Side-chain swaps in a minibinder against an Mnd1 family protein

The target was an Mnd1 family protein from Rhodobacterales.

Target sequence: MSEREQYIEKAKARIEQWNADIDKMKAKVKEAEAGAKIEYQKQLDEMRSKRDEAEAKLKEVRESSDDAWDDMKKGFDKAWDSISDAFNSAFSRFK

Starting binder: SYLVRKAIRDARAAIREVRGTIAAYGDDMKNYDKLNPEEKKRVTKEENKALDILAKALDAVKAALAGVKDEANKKELEKLIKDIDKLLDEIIN

Predicted starting complex, target first:
Amino acid sequence: MSEREQYIEKAKARIEQWNADIDKMKAKVKEAEAGAKIEYQKQLDEMRSKRDEAEAKLKEVRESSDDAWDDMKKGFDKAWDSISDAFNSAFSRFK
Amino acid sequence: SYLVRKAIRDARAAIREVRGTIAAYGDDMKNYDKLNPEEKKRVTKEENKALDILAKALDAVKAALAGVKDEANKKELEKLIKDIDKLLDEIIN
């Protein structure tokens, strides 16, 4: 398995975990008091937005080639780390 | 008082507006992950608008409830909070 393909598999697994985190927070939002529902839903929207950005980046990696990967890897790692940090920040606000 | 009547009137208008948003976009809200990027952007914008409308109405109703003396107005304010909560549950799906 190429380095690019290994990145794809790790990214897929991370997105699956984020989808599970999103589902967990949907249940928490529904049980919240009305004022908290509004704030929690805004954080849930942020989590969904970052998950969507990650899926778009994963698509870019899939549509690249192994030959292009060495030039693109550092940029993808940086973008992925930024997306992951933003997702986890939004998720942490739910406590 | 004026503030209590204003809060009731504004909350009723807010609820009517958000019900219209749910009628137009509710199915898309429930099926968000199936939407294309343009549709996701539009639905998220409409959802955030509806949430802001309800947040403002909820704040005014809660403030009015704290000071209300008339029993009929108190009951109406309490009903409006329940109505807002129900709409939030429809959006959150």

All structures and binding effects were computed rather than measured, and may be mistaken.

1. The first mutant combined N48F and L58I. Binder Asn48 had grazed target Asp45, and Leu58 had rested on target Ala34. Placed in the starting sequence, the pair was predicted to be unfavorable to binding and was dropped. Phe48 lay against Asp45 and Ile58 stayed on Ala34, but binder Tyr32 left target Arg48, a possible source of the penalty.

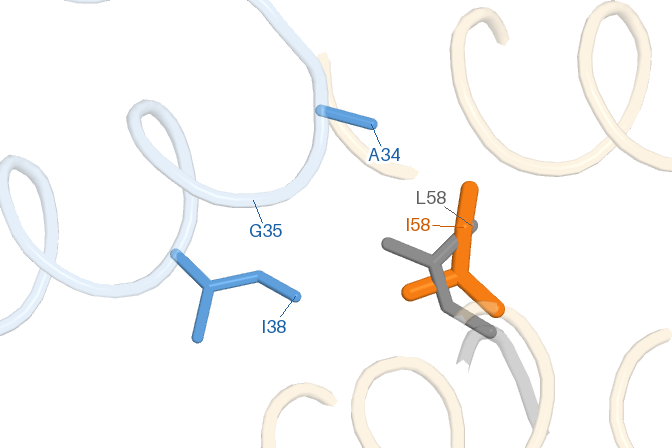
L58I beside target Ala34, Gly35 and Ile38, with the old side chain gray, the new one orange and target residues blue. Only one of the repeated predictions is pictured each time, with dashes for its possible hydrogen bonds; a bond that most other predictions lack is treated as absent in the text.

2. D33E, K40Y and E47N replaced residues that had formed salt bridges to target Arg51 and Asp52 and a hydrogen bond to target Gln41, respectively. Predicted affinity was far lower than for the parent sequence, the best design so far, which was retained. The mutant could not be placed reliably, perhaps because several polar anchors changed together.

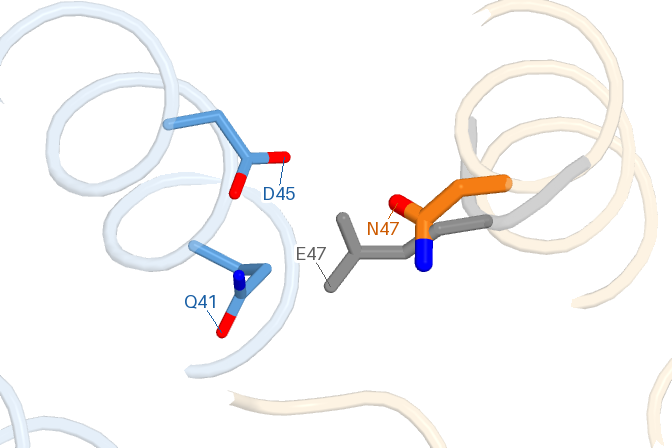
E47N with target Gln41 and Asp45.

3. L58Y and D89E altered the contact with target Ala34 and a salt bridge to target Lys37. Computed binding went down, and the parent sequence stayed. Tyr58 still met Ala34, but Glu89 only brushed target Lys30 and Lys37, and binder Asp85 came off Ala34. The missing bridge may have contributed.

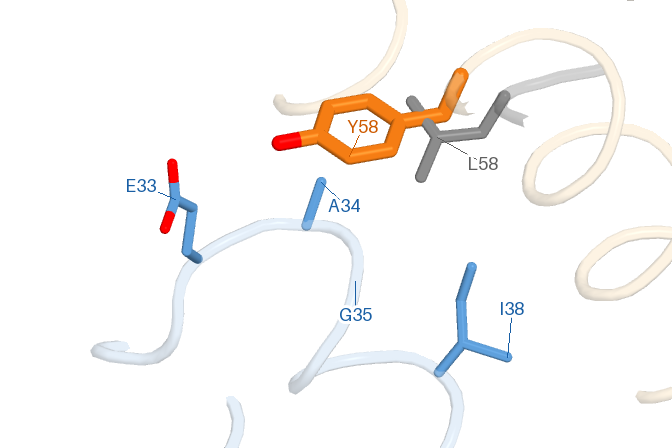
L58Y with target Glu33, Ala34 and Ile38.

4. L88G removed a side chain that had nestled against target Ala34, Lys37 and Ile38. The modeled complex suggested much looser binding, and the swap was rejected. Gly88 scarcely reached Lys37, and binder Glu47 lost target Gln41. Glycine probably left a hydrophobic gap and may also have destabilized the binder's third helix.

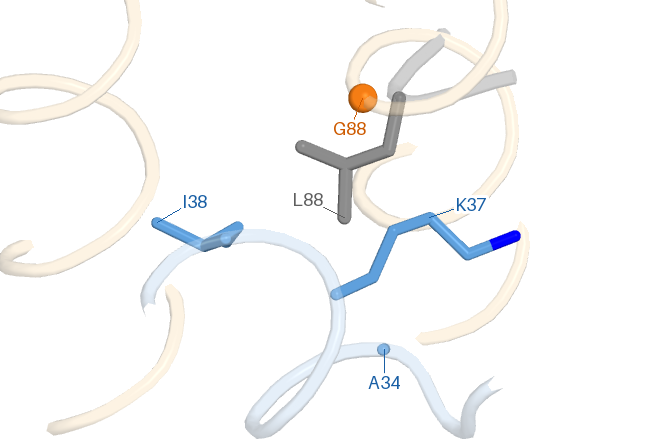
L88G with target Ala34, Lys37 and Ile38.

5. K40R, in the binder's second helix, replaced a lysine paired with target Asp52. It raised predicted affinity and entered the parent sequence. Arg40 lay against Asp52 and bridged to both it and target Glu55. Its broad guanidinium group, reaching two carboxylates, apparently outweighed repulsion from nearby target Arg51.

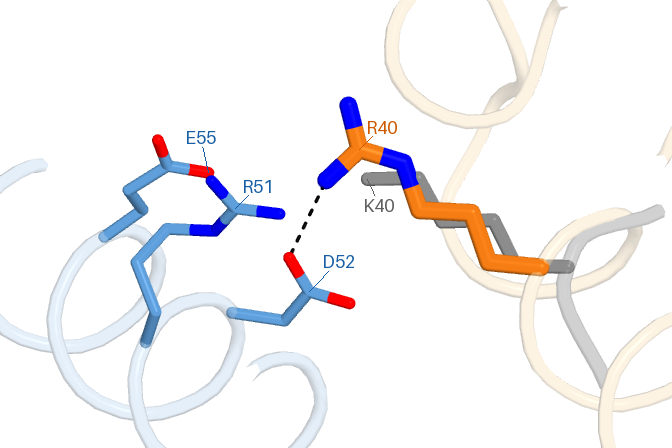
K40R with target Arg51, Asp52 and Glu55.

6. R40Y and E47T replaced that arginine and a glutamate that had engaged target Gln41 and Arg48. In the parent sequence, they appeared strongly unfavorable to modeled binding and were discarded. No dependable bound arrangement emerged, plausibly because neutral side chains could not sustain the salt bridges at either position.

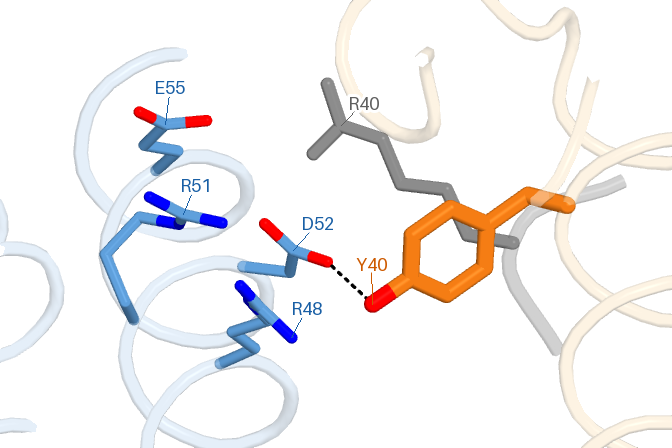
R40Y with target Arg48, Arg51, Asp52 and Glu55.

7. D85W and L88Y changed a salt bridge to target Lys37 and the leucine lying on target Ala34, Lys37 and Ile38. Expected affinity was far below that of the parent sequence, which stood. The mutant's position on the target was uncertain. Two bulky rings on neighboring helical turns may have crowded this surface.

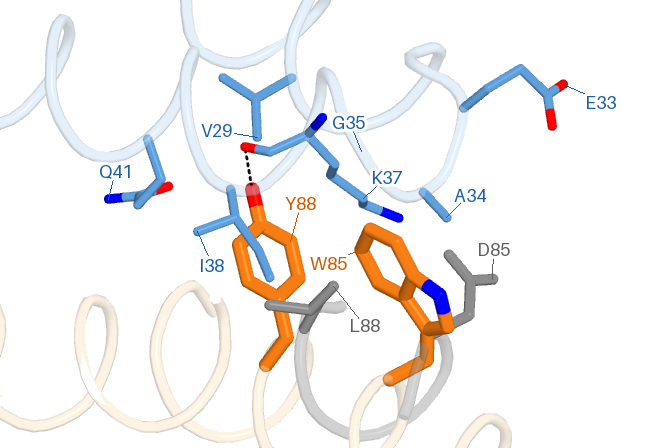
L88Y and D85W with target Ala34, Lys37 and Ile38.

8. E47R, N48H and D85E came together. Binder Glu47 had engaged target Gln41 and Arg48 but sat near the like-charged Asp45. Asn48 had skimmed target Lys42 and Asp45, and Asp85 had paired with target Lys37. Predicted binding went up, and all three swaps were carried forward. Arg47 bridged to Asp45, though near Arg48, while His48 hydrogen-bonded to Asp45 and leaned on Lys42. Glu85 only grazed target Ala34. Elsewhere, binder Asp33 traded target Arg51 for Lys26, binder Asn93 gained backbone hydrogen bonds, and binder Tyr32 and Arg40 lost their bonds to target Asp52 and Glu55, respectively. Turning repulsion at Asp45 into attraction was a likely benefit, although no swap was isolated.

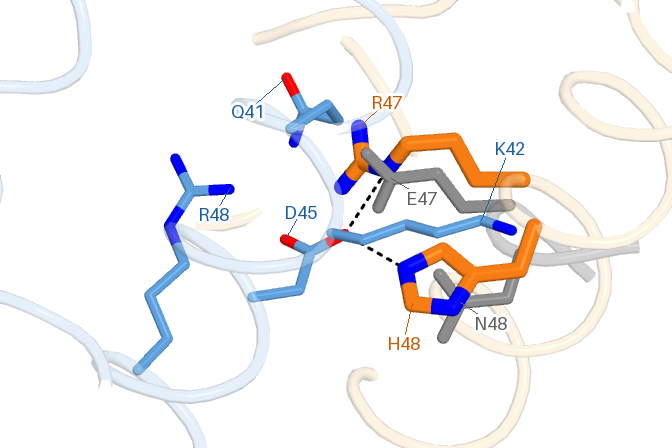
E47R and N48H with target Gln41, Lys42, Asp45 and Arg48.

9. R40K, R47L and E85Q replaced the arginines paired with target Asp52 and Asp45 and a glutamate grazing target Ala34. The model indicated looser binding, so the parent sequence was kept. Lys40 preserved its bridge and Gln85 remained peripheral, whereas Leu47 met only target Gln41. Losing the Asp45 bridge was the most evident explanation.

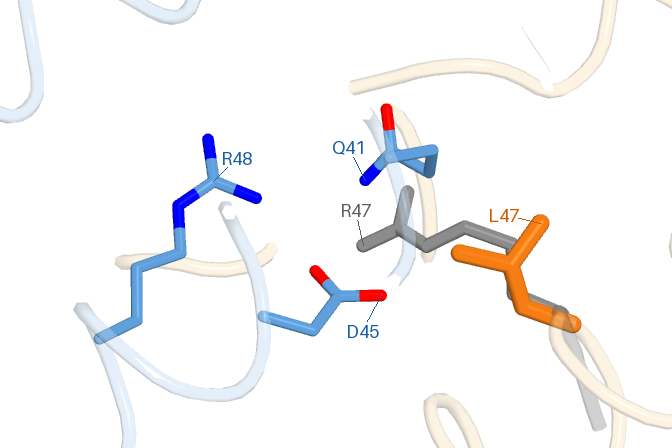
R47L with target Gln41, Asp45 and Arg48.

10. R47M and N93V changed the partner of target Asp45 and the binder's last residue, which had made backbone hydrogen bonds with target Gln41 and Arg48. They sharply lowered computed affinity and were set aside. Met47 hardly reached Gln41 or Asp45, Val93 touched Arg48 but bonded only to Gln41, and binder Ile92 left target Lys37. Nonpolar contact apparently could not replace the lost polar bonds.

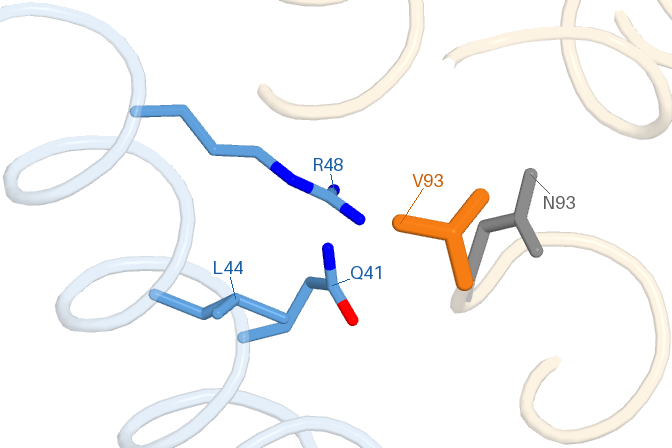
N93V with target Gln41, Leu44 and Arg48.

11. Y32S and L58R replaced a tyrosine resting on target Arg48 and a leucine by then only skimming target Ala34. The pair seemed favorable to predicted binding and joined the parent sequence. Ser32 made little contact, while Arg58 settled against Ala34. Binder Asp33 gained bridges to target Arg48 and Arg51, and binder Pro37 met target Asp52. Removing the ring may have opened access for Asp33, but the two swaps' effects were not separable.

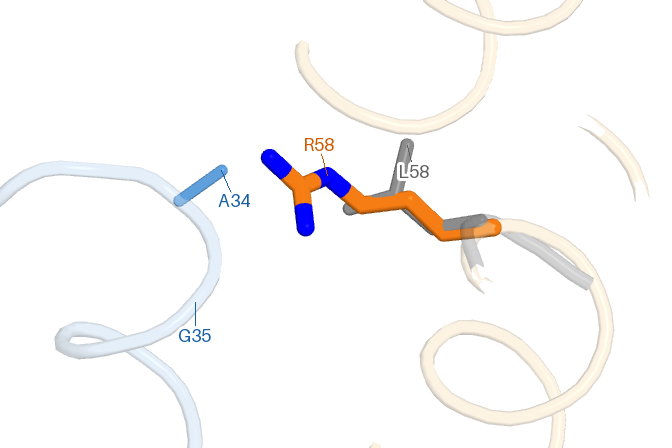
L58R with target Ala34 and Gly35.

12. R40Y alone replaced the arginine lying on target Arg48 and bridging to target Asp52. Modeled affinity was much lower than for the parent sequence, so Arg40 stayed. Tyr40 kept the Arg48 contact and hydrogen-bonded to the backbone of target Asp45, but the bridge vanished. Binder Pro37 also left Asp52, and binder Asp33 lost target Arg51. This pointed to a need for positive charge at position 40.

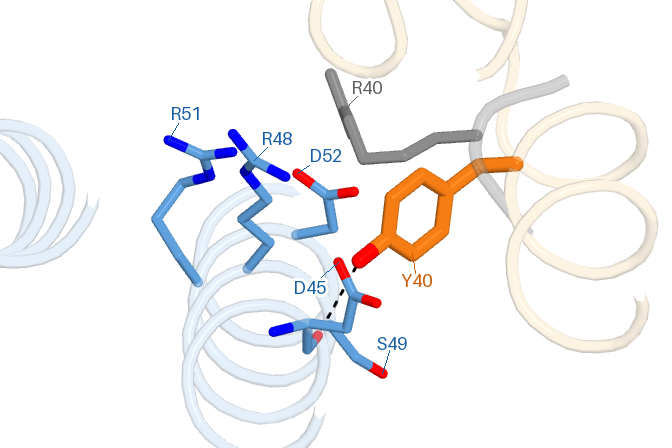
R40Y with target Asp45, Arg48 and Asp52.

13. E38K, H48I and A64K were combined. Of the old residues, only His48 had held steady contacts, with target Lys42 and Asp45. Computed binding was essentially flat, leaving the parent sequence in place. None of the new side chains engaged the target steadily, while binder Ala55 gained target Ile38. The histidine's contacts thus seemed dispensable, unless other changes offset their loss.

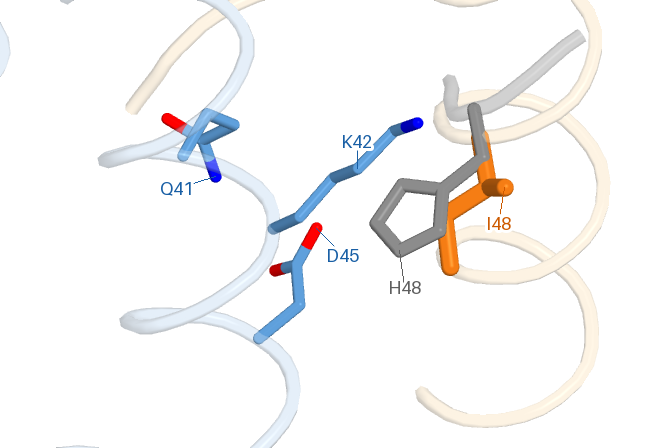
H48I with target Gln41, Lys42 and Asp45.

14. D89E lengthened the acidic side chain paired with target Lys37. The modeled complex suggested no real change in binding, and the swap was not adopted. Glu89 kept the bridge and lay along Lys37, while binder Asp33 lost target Arg51. Either acid evidently served in this background.

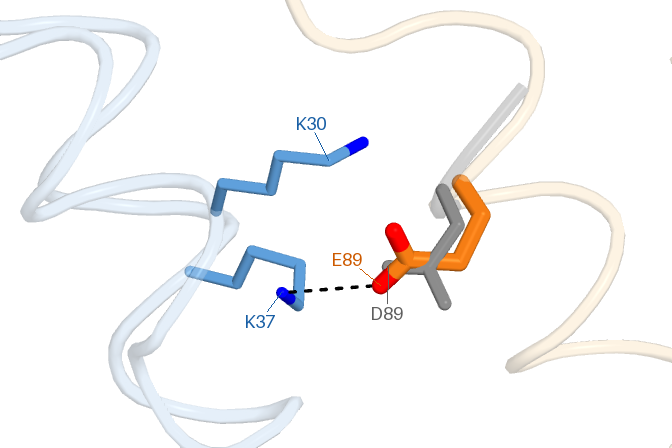
D89E with target Lys30 and Lys37.

15. R47I and N93Y altered the bridge to target Asp45 and the terminal residue bonded to target Gln41 and Arg48. They greatly reduced predicted affinity and were dropped. Ile47 made only glancing contact, and Tyr93 lay against target Lys26 and Lys30 without the former backbone bonds. The loss of both polar attachments probably explained the decline.

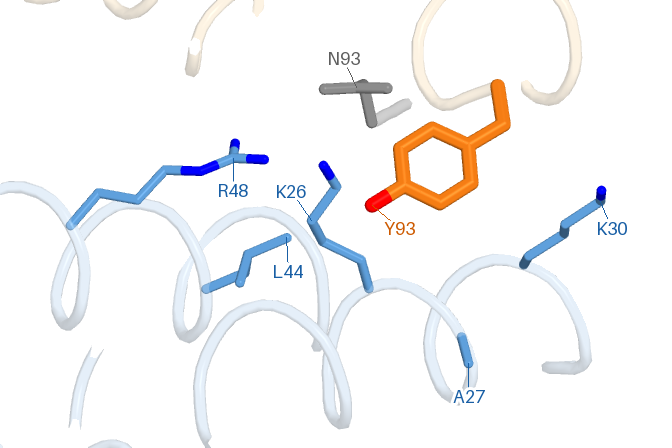
N93Y with target Lys26, Lys30, Leu44 and Arg48, the old binder overlaid on the new pose.

16. L88F replaced the leucine resting on target Ala34 and Ile38. In the parent sequence, it appeared inconsequential for computed binding, and leucine was retained. Phe88 touched the same two residues, suggesting that this patch needed hydrophobic bulk but tolerated different shapes.

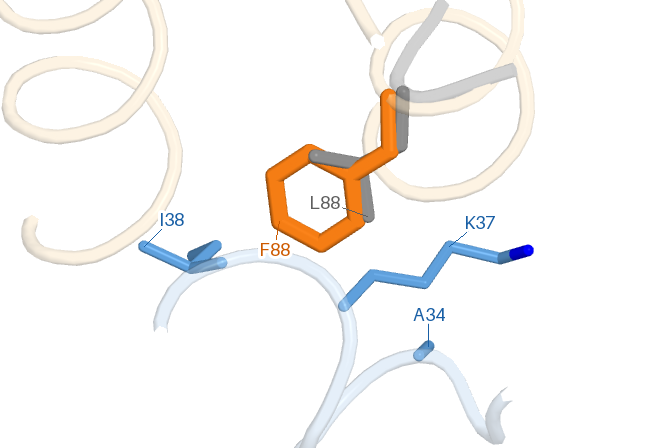
L88F with target Ala34, Lys37 and Ile38.

17. P37E and R47H changed the proline on target Asp52 and the arginine bridging to target Asp45. Expected affinity was far lower, and the parent sequence stood. Glu37 found no steady partner, His47 kept only target Gln41, and binder Asp33 lost its bridges to target Lys26 and Arg48. Histidine, being shorter and mostly neutral, was probably a poor substitute, and Asp52 may have repelled the glutamate.

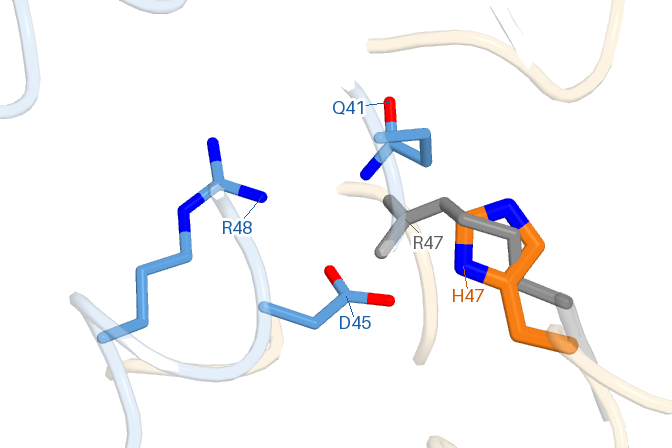
R47H with target Gln41, Asp45 and Arg48.

18. D89S and I92T replaced the acid paired with target Lys37 and an isoleucine touching target Val29, Lys30, Lys37 and Gln41. The model suggested roughly unchanged binding, and neither swap was kept. Ser89 lost the bridge, Thr92 retained only Lys37 and Gln41, and binder Leu51 gained target Lys42. The contacts did not readily explain this tolerance.

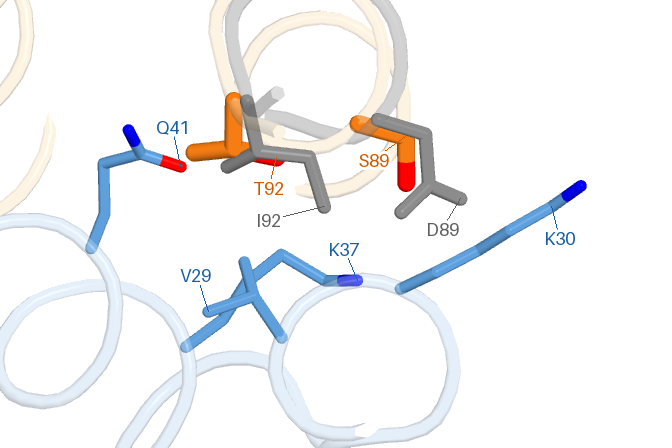
I92T and D89S with target Val29, Lys30, Lys37 and Gln41.

The best design was mutant 11, carrying Y32S, K40R, E47R, N48H, L58R and D85E. It was predicted to bind far better than the starting binder, with a confidently modeled interface.

Final binder: SYLVRKAIRDARAAIREVRGTIAAYGDDMKNSDKLNPEERKRVTKERHKALDILAKARDAVKAALAGVKDEANKKELEKLIKDIEKLLDEIIN

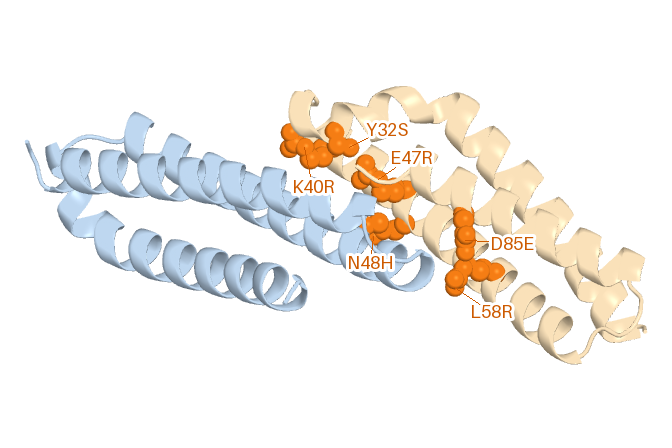
The final complex, with the target pale blue, the binder pale orange and side chains that differ from the start as orange spheres.

Overall, the predictions favored positive charges on the binder's second helix facing the target's acids: arginine, ahead of lysine, at position 40 for target Asp52, and arginine at 47 for target Asp45. Every mutant that replaced Arg47 fared worse, although each carried other swaps. The predictions also favored a large hydrophobic residue, leucine or phenylalanine, at binder position 88 against target Ala34 and Ile38. Supporting contacts joined binder Asp33 to target Lys26, Arg48 and Arg51, binder Leu51 to target Ile38 and Gln41, binder Asp52 to target Lys42, and binder Asn93 to target Gln41 and Arg48. Binder Ser32 and Arg58 were favored as a pair, while positions 48, 89 and 92 tolerated some change. The models argued against tyrosine at 40 and glycine at 88 and, on the evidence of combined swaps, against neutral residues at 47 and large aromatic rings at both 85 and 88.